# A two-helix minibinder against a betaproteobacterial DUF615 protein

A helical surface that mixes leucine and methionine with arginine and lysine poses a double problem of recognition. Its nonpolar groups are best buried against a complementary shape, while its charged groups and exposed backbone need either water or a suitable polar partner. The target here, a DUF615 domain-containing protein from Betaproteobacteria, presents such a mixture to a 64-residue binder of two helices.

Target sequence: MIRQVTPQEAKPSKSQRKRAMNHLQDLGEALVTLRDNEFARVKLPERLRDAVVACRLIKAHEAKRRQLQYVGRVMRELDETEFRSVLLQLQKFRPVTVSKANEATPSTSSQTSMFPQAGEKTL

Starting binder: MSDEEFERLLYELWQAFQDAYWQWEQIEQGGGSEESEEELERYYERFERLFNLVVEEERRRRAS

Backbone model:
Amino acid sequence: MIRQVTPQEAKPSKSQRKRAMNHLQDLGEALVTLRDNEFARVKLPERLRDAVVACRLIKAHEAKRRQLQYVGRVMRELDETEFRSVLLQLQKFRPVTVSKANEATPSTSSQTSMFPQAGEKTL
Amino acid sequence: MSDEEFERLLYELWQAFQDAYWQWEQIEQGGGSEESEEELERYYERFERLFNLVVEEERRRRAS
């Protein structure tokens, strides 16, 4: 009795992968979605500021998403001092509280949505 | 915590962000596999734990 295929393709669900990726993008998205008066007060490395400004100007959904991914790559290129400065400044304008679902047991299966571990906000 | 401990926490958070984003980027280039996605989840969980510690300490410093 063979179930046909090895179960190798179904282990991490599409939802789990999306949630992880969405959470990483949330930091870059926070920069892109700052209000204009907030963004004017944030001090960013020039390369990151340029990438964020470009993203904020894009109207088309697909192009904006690709530019947001580029913002994330630029954030990855920041050195430790630059990253620290960006993170702490974001906390002052967007005070992010601890996600409820990533408490002591982030791999708990009781999290049917897996939202907190993937950073999905809508759940 | 001391300033020195907080600086170390921020450095560790930066490292966790680098690891998670690098892994995510590999998957976006079409390299997604069960192993790589599980690894991304582990990097993400570490990042979240460290991030929450940073947020808690920021609140504590702001309150004092």

All structures and effects on binding come from a prediction model and are plausible estimates at best, not measurements. Each mutant is made from, and compared with, the leading design at that point, called the template. Replacements always refer to the binder. The first template is the starting sequence, which the model cannot place reliably on the target.

1. Phe17Ile + Glu34Lys exchanges an aromatic ring in the first helix for a branched aliphatic group and reverses a charge in the second. Neither original residue has assignable contacts. The pair is computed to be unfavorable and is discarded. The mutant's position is as uncertain as the template's, so no structural explanation is available.

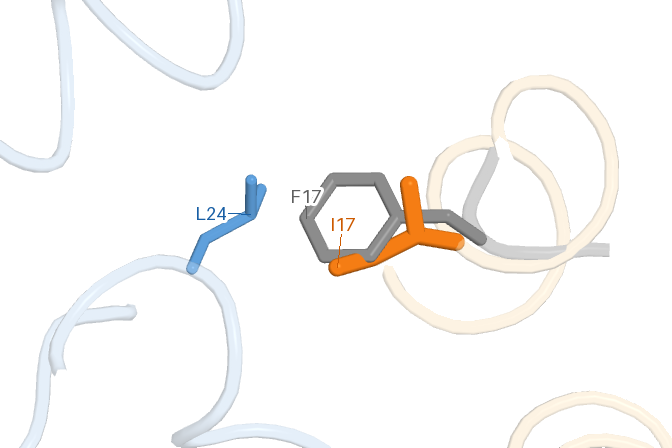
Phe17Ile near target Leu24, with the old binder superposed on the new pose; in the close-ups the old side chain is gray, the new one orange and target residues blue. The close-ups each come from a single predicted structure, whose polar contacts are dashed; the text goes by what most predictions agree on, which may be fewer bonds.

2. Leu13Phe + Ala20Ser enlarges one nonpolar side chain of the first helix and adds a hydroxyl to another, again at positions with no known partners. The mutant is inferior by the score, and the starting sequence remains the template. There is still no dependable binding geometry from which to judge either replacement.

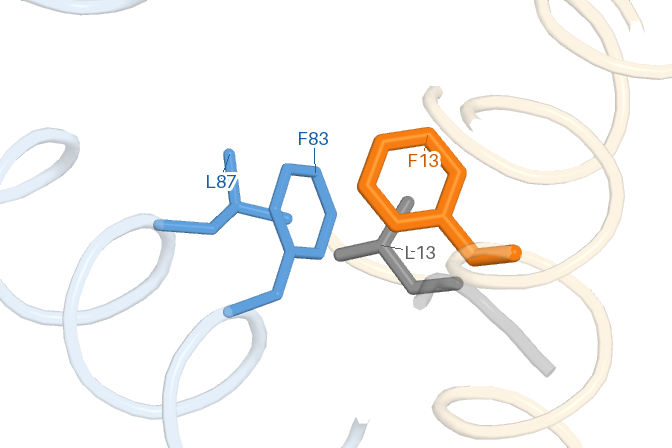
Leu13Phe with target Phe83 and Leu87.

3. Val55Ser puts a small polar side chain in the second helix, in place of a valine whose contacts are undefined. The modelled interface improves, and this mutant becomes the template. The complex now has a credible geometry, in which Ser55 forms a hydrogen bond with target Gln91 and rests against target Val96. Valine cannot make that bond, and its directional character may help fix the register of the helix.

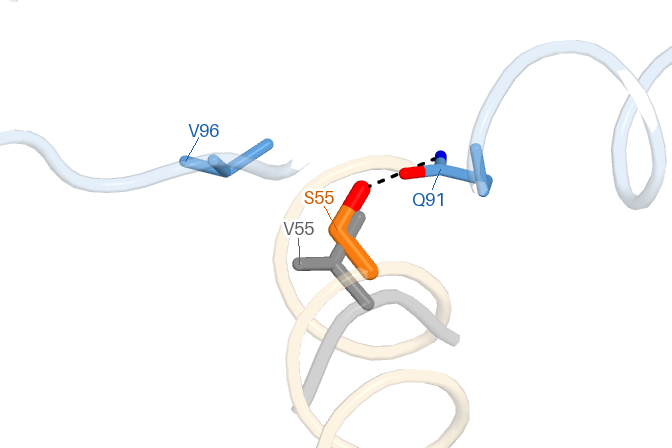
Val55Ser with target Gln91 and Val96.

4. Glu34Val + Tyr44Ser alters both a glutamate with no persistent partner and a tyrosine that lies against target Ala20 and His23, hydrogen-bonding to the latter. The score is essentially unchanged, and the template stands. Val34 is also unengaged, and Ser44 retains only target Ala20. However, binder Glu48 takes over the contact and hydrogen bond with His23, and binder Phe51 reaches target Val98. These gains may compensate for the missing ring.

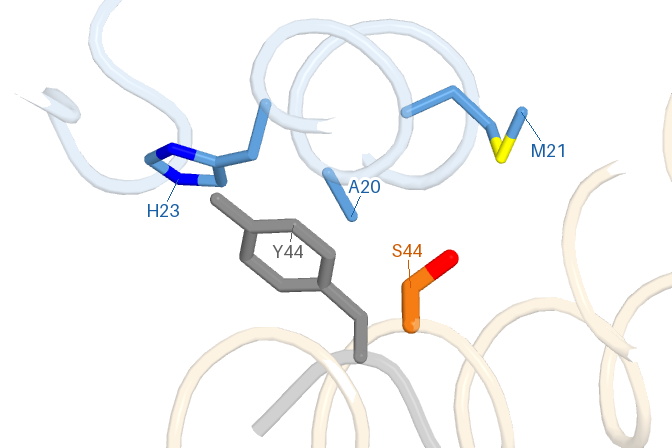
Tyr44Ser with target Ala20, Met21 and His23.

5. Phe47Tyr + Arg62Lys makes conservative changes in the second helix, where Phe47 grazes target Leu27 and Arg62 grazes target Lys92. The combination is computed to be about neutral and is not adopted. Tyr47 lies against target Leu24, Lys62 brushes target Gln91 and Lys92, and binder Trp24 gains contact with target Gln25. Preserving the ring and the positive charge presumably leaves the essential chemistry intact.

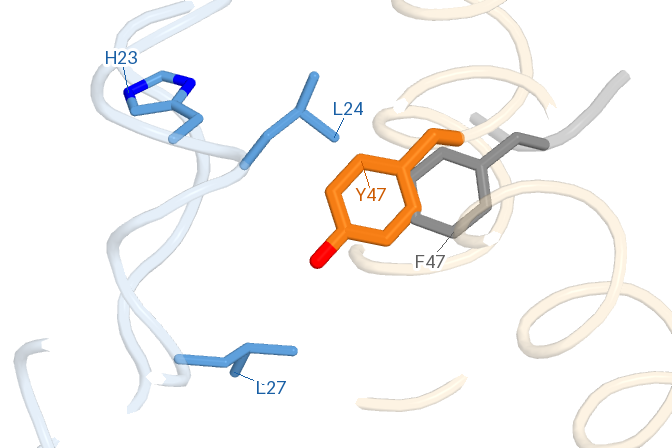
Phe47Tyr with target His23, Leu24 and Leu27.

6. Leu10Val shortens a side chain of the first helix that nestles against target Arg84 and Leu88. The modelled interface deteriorates, so leucine is retained. The mutant can no longer be placed with confidence. Valine has less reach and a lower helix propensity than leucine, and either property could account for the result.

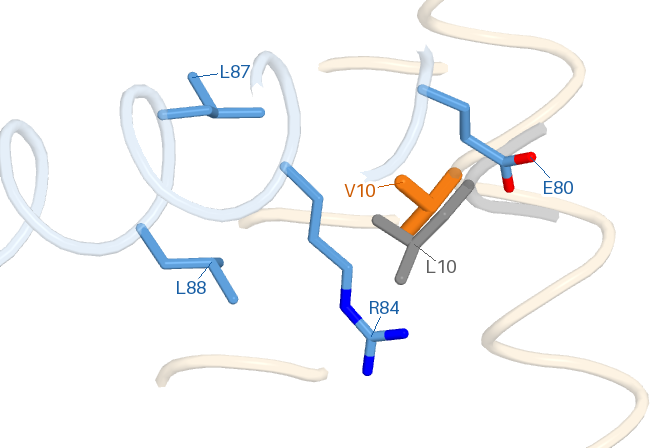
Leu10Val with target Glu80, Arg84, Leu87 and Leu88.

7. Phe51Leu + Glu58Asp reduces two side chains of the second helix. Phe51 contacts target Leu27 and Leu87, while Glu58 only skims target Leu88 and Gln91. The mutant is superior by the score, and both replacements enter the template. Leu51 meets target Val96 and Asp58 settles against target Leu88. Binder Leu13 also gains target Phe83, and binder Asn52 gains target Val98. Smaller groups may let the helices seat more closely, although the two contributions cannot be separated.

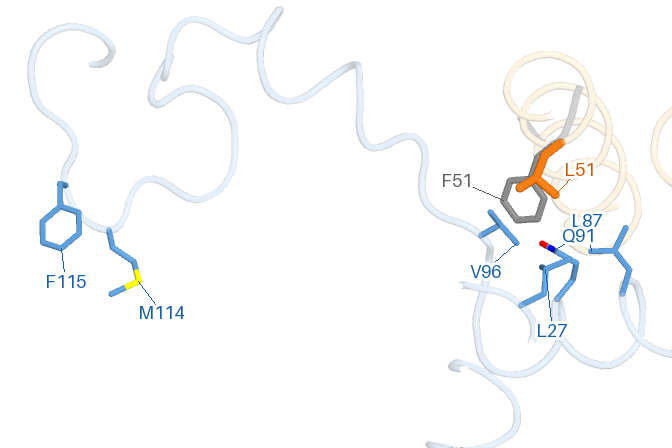
Phe51Leu with target Leu27, Leu87, Gln91, Val96, Met114 and Phe115.

8. Leu10Val + Tyr44Ser trims a residue in each helix. Leu10 contacts target Arg84 and Leu88; Tyr44 covers target Ala20, His23 and Leu24 and hydrogen-bonds to His23. The pair is computed to be unfavorable and is set aside. Val10 keeps only Arg84, and Ser44 only Ala20. The binder shifts, bringing its Glu34 to target Ala10, its Phe47 to His23 and its Glu48 into a salt bridge with target Arg19. These contacts apparently fail to repay the lost packing. Since Val10 is unfavorable alone in mutant 6, it may explain much of the decline.

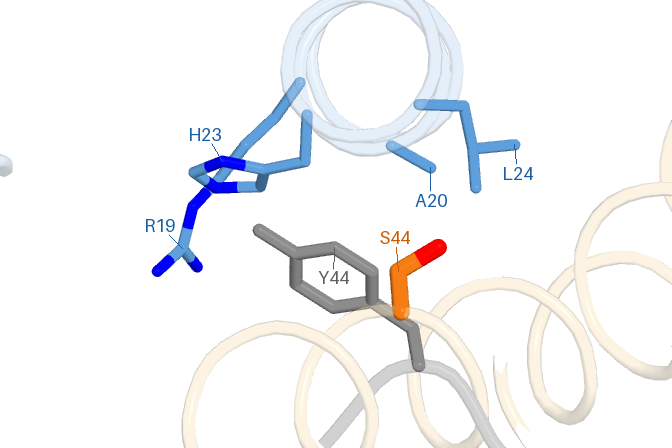
Tyr44Ser with target Arg19, Ala20, His23 and Leu24.

9. Phe17Thr + Tyr44Trp changes an aromatic residue in each helix. Phe17 sits among target Leu27, Met75, Arg76 and Phe83, and Tyr44 lies over target Ala20, His23 and Leu24, with its hydrogen bond to His23. The modelled interface deteriorates sharply, and the template is kept. No reliable placement survives. A small polar threonine would fill the largely nonpolar site of Phe17 poorly, but crowding by the larger Trp44 may also contribute.

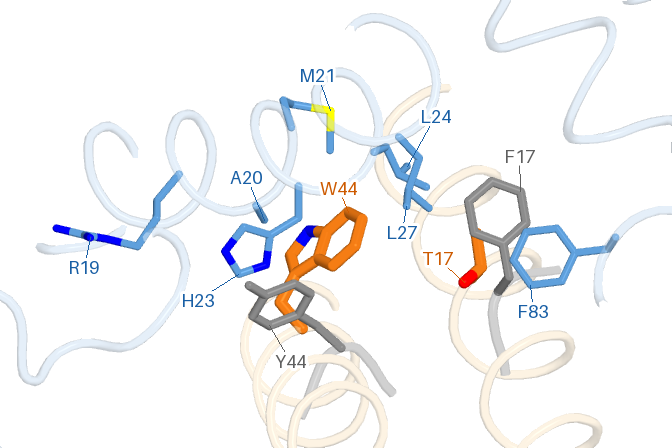
Phe17Thr and Tyr44Trp with target Arg19, Ala20, Met21, His23, Leu24, Leu27 and Phe83.

10. Arg62Leu removes a charge near the end of the second helix, where the arginine now hydrogen-bonds to the backbone of target Leu88 and lies alongside target Lys92. The mutant is inferior by the score and is dropped. Leu62 finds no lasting partner. The position seems to call for length and a hydrogen-bond donor, both of which are offered by the lysine tolerated in mutant 5.

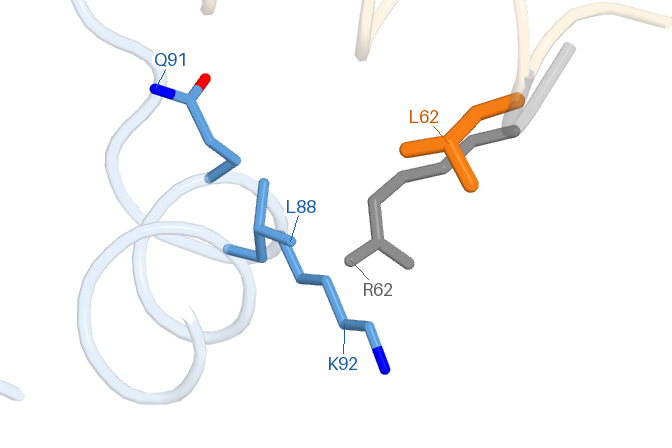
Arg62Leu with target Leu88, Gln91 and Lys92.

11. Phe6Tyr + Leu13Glu makes the first helix more polar. Phe6 has marginal contact with target Leu88, and Leu13 leans on target Phe83. The combination is computed to be strongly unfavorable, and neither replacement is kept. The binding geometry becomes indeterminate. The cost of stripping water from a carboxylate beside Phe83 is a likely cause, though the added hydroxyl at position 6 is not tested separately.

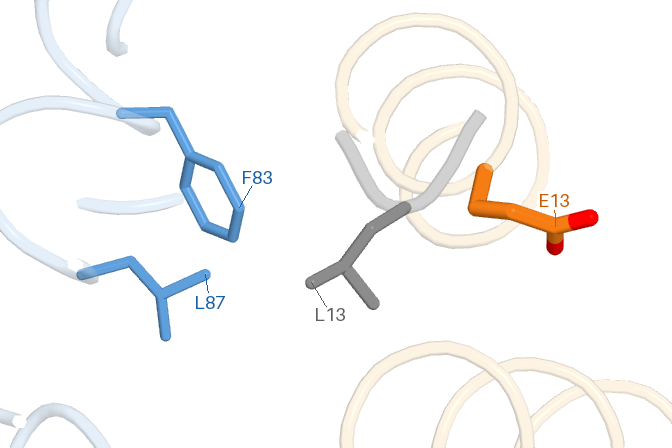
Leu13Glu with target Phe83 and Leu87, the mutant superposed on the template's pose.

12. Glu7Tyr substitutes a neutral aromatic ring for an acid that just reaches target Arg84. This mutant is far inferior by the score, leaving the template as it is. The model loses confidence in where the binder sits. So slight an original contact does not explain so large an effect; loss of longer-range attraction to the arginine and the bulk of the ring are both possibilities.

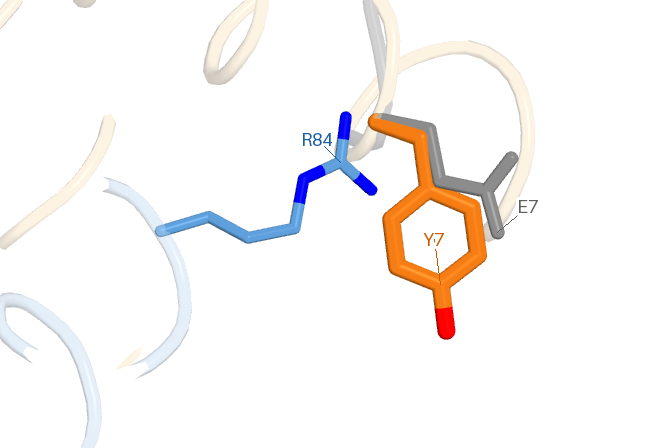
Glu7Tyr with target Arg84, the mutant superposed on the template's pose.

13. Trp24Met replaces a rigid ring in the first helix, in contact with target Met21, by a flexible nonpolar chain. The modelled interface is neither appreciably better nor worse, and tryptophan stays. The methionine touches both Met21 and Leu24 of the target. Binder Glu28 also reaches target Met21, while binder Asn52 loses target Val98. Nonpolar coverage appears to matter more here than aromatic character.

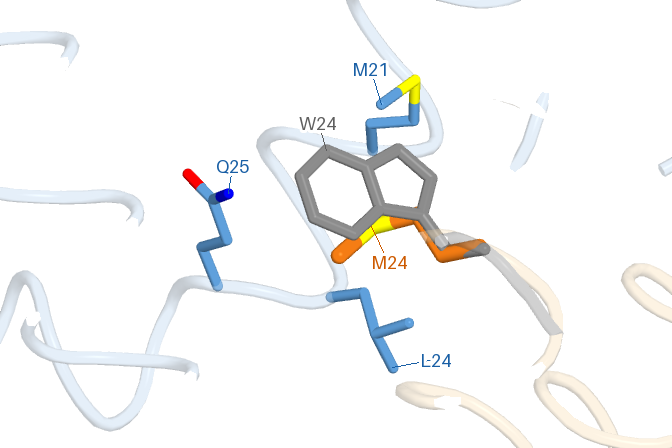
Trp24Met with target Met21, Leu24 and Gln25, the old binder superposed on the new pose.

14. Tyr21Trp + Glu37Trp introduces an indole ring into each helix. Tyr21 lies against target Gly72 and Arg76, and Glu37 both contacts target Arg17 and forms a salt bridge with it. The pair is computed to be favorable and defines the new template. Trp21 keeps the tyrosine's partners and extends to target Leu24. Trp37 gives up the salt bridge but lies against Arg17 and target Pro12, while binder Glu25 gains contact with Arg76. Glycine leaves room for a broad ring, and arginine offers an extended surface for one, so either tryptophan could be responsible.

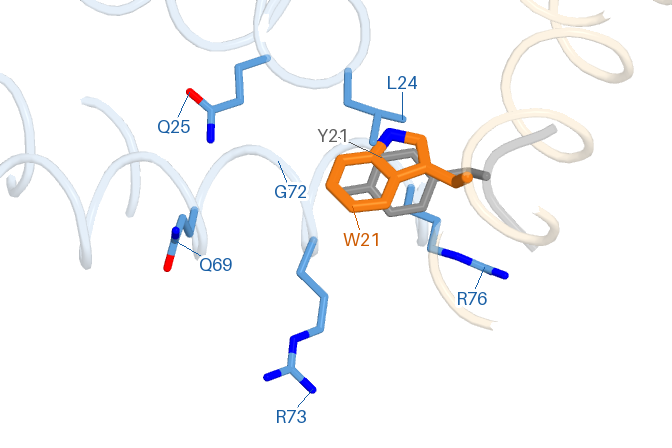
Tyr21Trp with target Leu24, Gln25, Gln69, Gly72, Arg73 and Arg76.

15. Gln18Gly + Ser55Val removes a polar side chain from the first helix and restores the original valine in the second. Gln18 hydrogen-bonds to the backbone of target Arg76, and Ser55 to target Gln91. The modelled interface deteriorates markedly, and the mutant is abandoned. Both bonds disappear: Gly18 scarcely reaches Arg76, and Val55 makes only a packing contact with Gln91. Binder Ala20 gains target Leu24, but binder Trp37 loses target Pro12. The missing hydrogen bonds are the probable cause, in proportions this mutant cannot resolve.

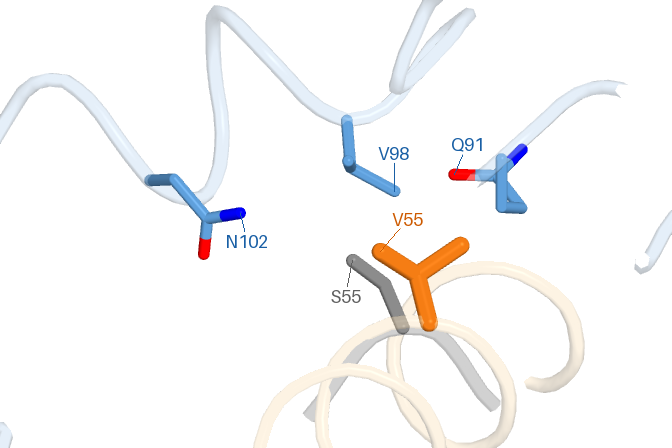
Ser55Val with target Gln91, Val98 and Asn102, the old binder superposed on the new pose.

16. Tyr44Met + Phe47Val makes two aromatic positions of the second helix aliphatic. Tyr44 spans target Ala20, His23 and Leu24, whereas Phe47 lightly touches target Leu27 and Phe83. By the score the mutant is greatly inferior, and it is not carried forward. Met44 retains His23 and Leu24, but Val47 makes no sustained contact. The first helix is also disturbed: binder Leu13 loses target Phe83, binder Phe17 loses target Met75, and binder Trp21 trades target Gly72 for Met75. As mutant 4 tolerates serine at position 44, the ring at 47 may be the greater loss, perhaps because it braces neighboring side chains.

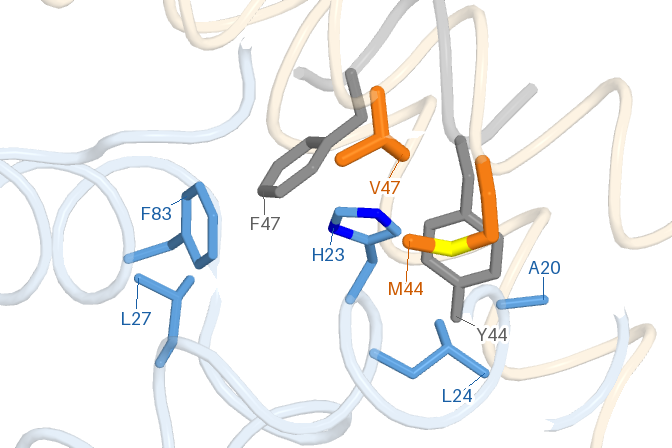
Tyr44Met and Phe47Val with target Ala20, His23, Leu24, Leu27 and Phe83.

17. Glu7Asp + Tyr11Phe shortens the acid that grazes target Arg84 and removes the hydroxyl from a ring lying against target Glu80. The modelled interface improves, and the template takes on both replacements. Asp7 forms a salt bridge with Arg84, and Phe11 preserves the contact with Glu80. Binder Gln18 gains packing against target Arg76, and binder Tyr44 hydrogen-bonds to the backbone of target His23. A better-positioned carboxylate is a plausible explanation, consistent with the cost of losing the acid in mutant 12, but Phe11 may share the credit.

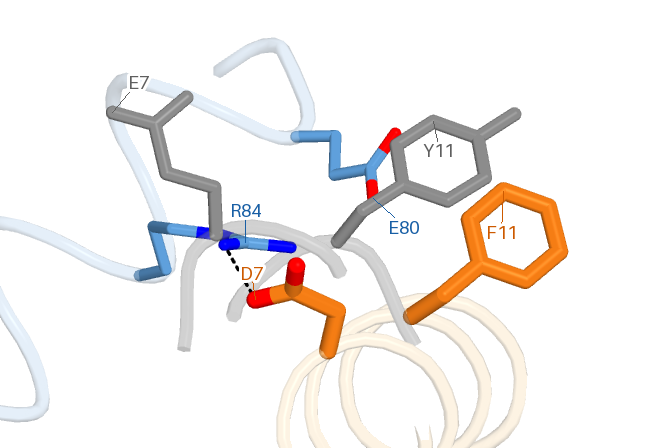
Glu7Asp and Tyr11Phe with target Glu80 and Arg84.

18. Gln18Gly, on its own, deletes a side chain that lies along target Arg76 and hydrogen-bonds to its backbone. It is computed to be highly unfavorable, so glutamine remains. Gly18 makes only glancing contact with Arg76, and the binder moves. Its Ala20, Trp21 and Tyr44 gain target Leu24, Gln25 and Ala20, respectively, while its Leu13, Trp24 and Glu25 lose target Phe83, Leu24 and Arg76. The glutamine probably anchors the pose, and glycine may also loosen the helix. This replacement could account for much of the decline in mutant 15.

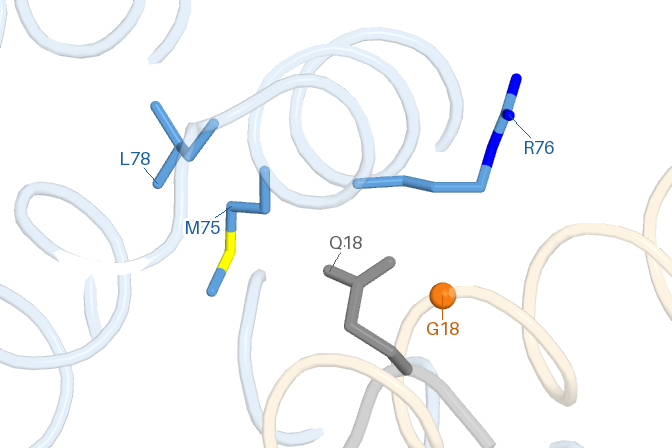
Gln18Gly with target Met75, Arg76 and Leu78.

The best design overall is mutant 17, which carries Glu7Asp + Tyr11Phe + Tyr21Trp + Glu37Trp + Phe51Leu + Val55Ser + Glu58Asp. It is far superior to the starting binder by the score, and its interface is predicted with confidence.

Final binder: MSDEEFDRLLFELWQAFQDAWWQWEQIEQGGGSEESWEELERYYERFERLLNLVSEEDRRRRAS

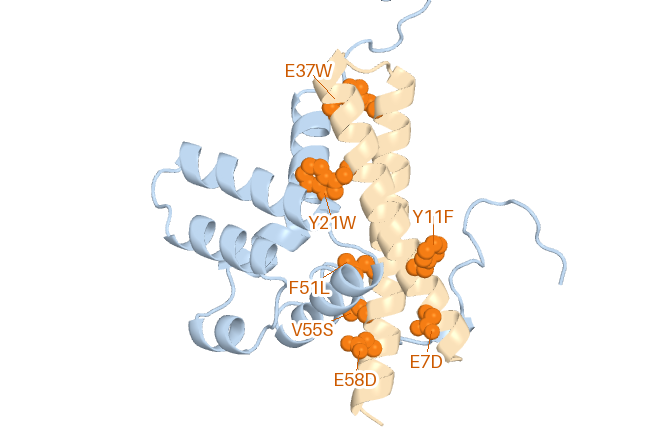
The whole final complex, with the target pale blue, the binder pale orange and side chains that differ from the start shown as orange spheres.

The predictions favor a continuous nonpolar face laid across target Leu24, Leu27, Met75, Phe83, Leu87 and Leu88. In the first helix, the binder supplies Leu10, Leu13 and Phe17, flanked by Trp21 over target Gly72 and Arg76 and by Trp14, never varied, which contacts Phe83 and hydrogen-bonds to the backbone of target Leu78. The second helix adds a ring at position 47, a leucine at 51 against target Leu87 and Val96, and Trp37 against target Arg17. Binder positions 24 and 44 contribute contacts but appear more accommodating.

Around this face, the predictions favor precisely placed polar groups on the binder: Gln18 for the backbone of target Arg76, a small hydroxyl at 55 for target Gln91, a short acid at 7 for target Arg84, and a long hydrogen-bond donor at 62. Binder Glu25 and Glu41 add modelled salt bridges to target Arg76 and Arg19. The clearest things to avoid, each computed to be unfavorable alone, are valine at 10, glycine at 18, tyrosine at 7 and leucine at 62. Paired replacements also argue, less directly, against a charge at 13 and against shrinking the rings at 17 and 47.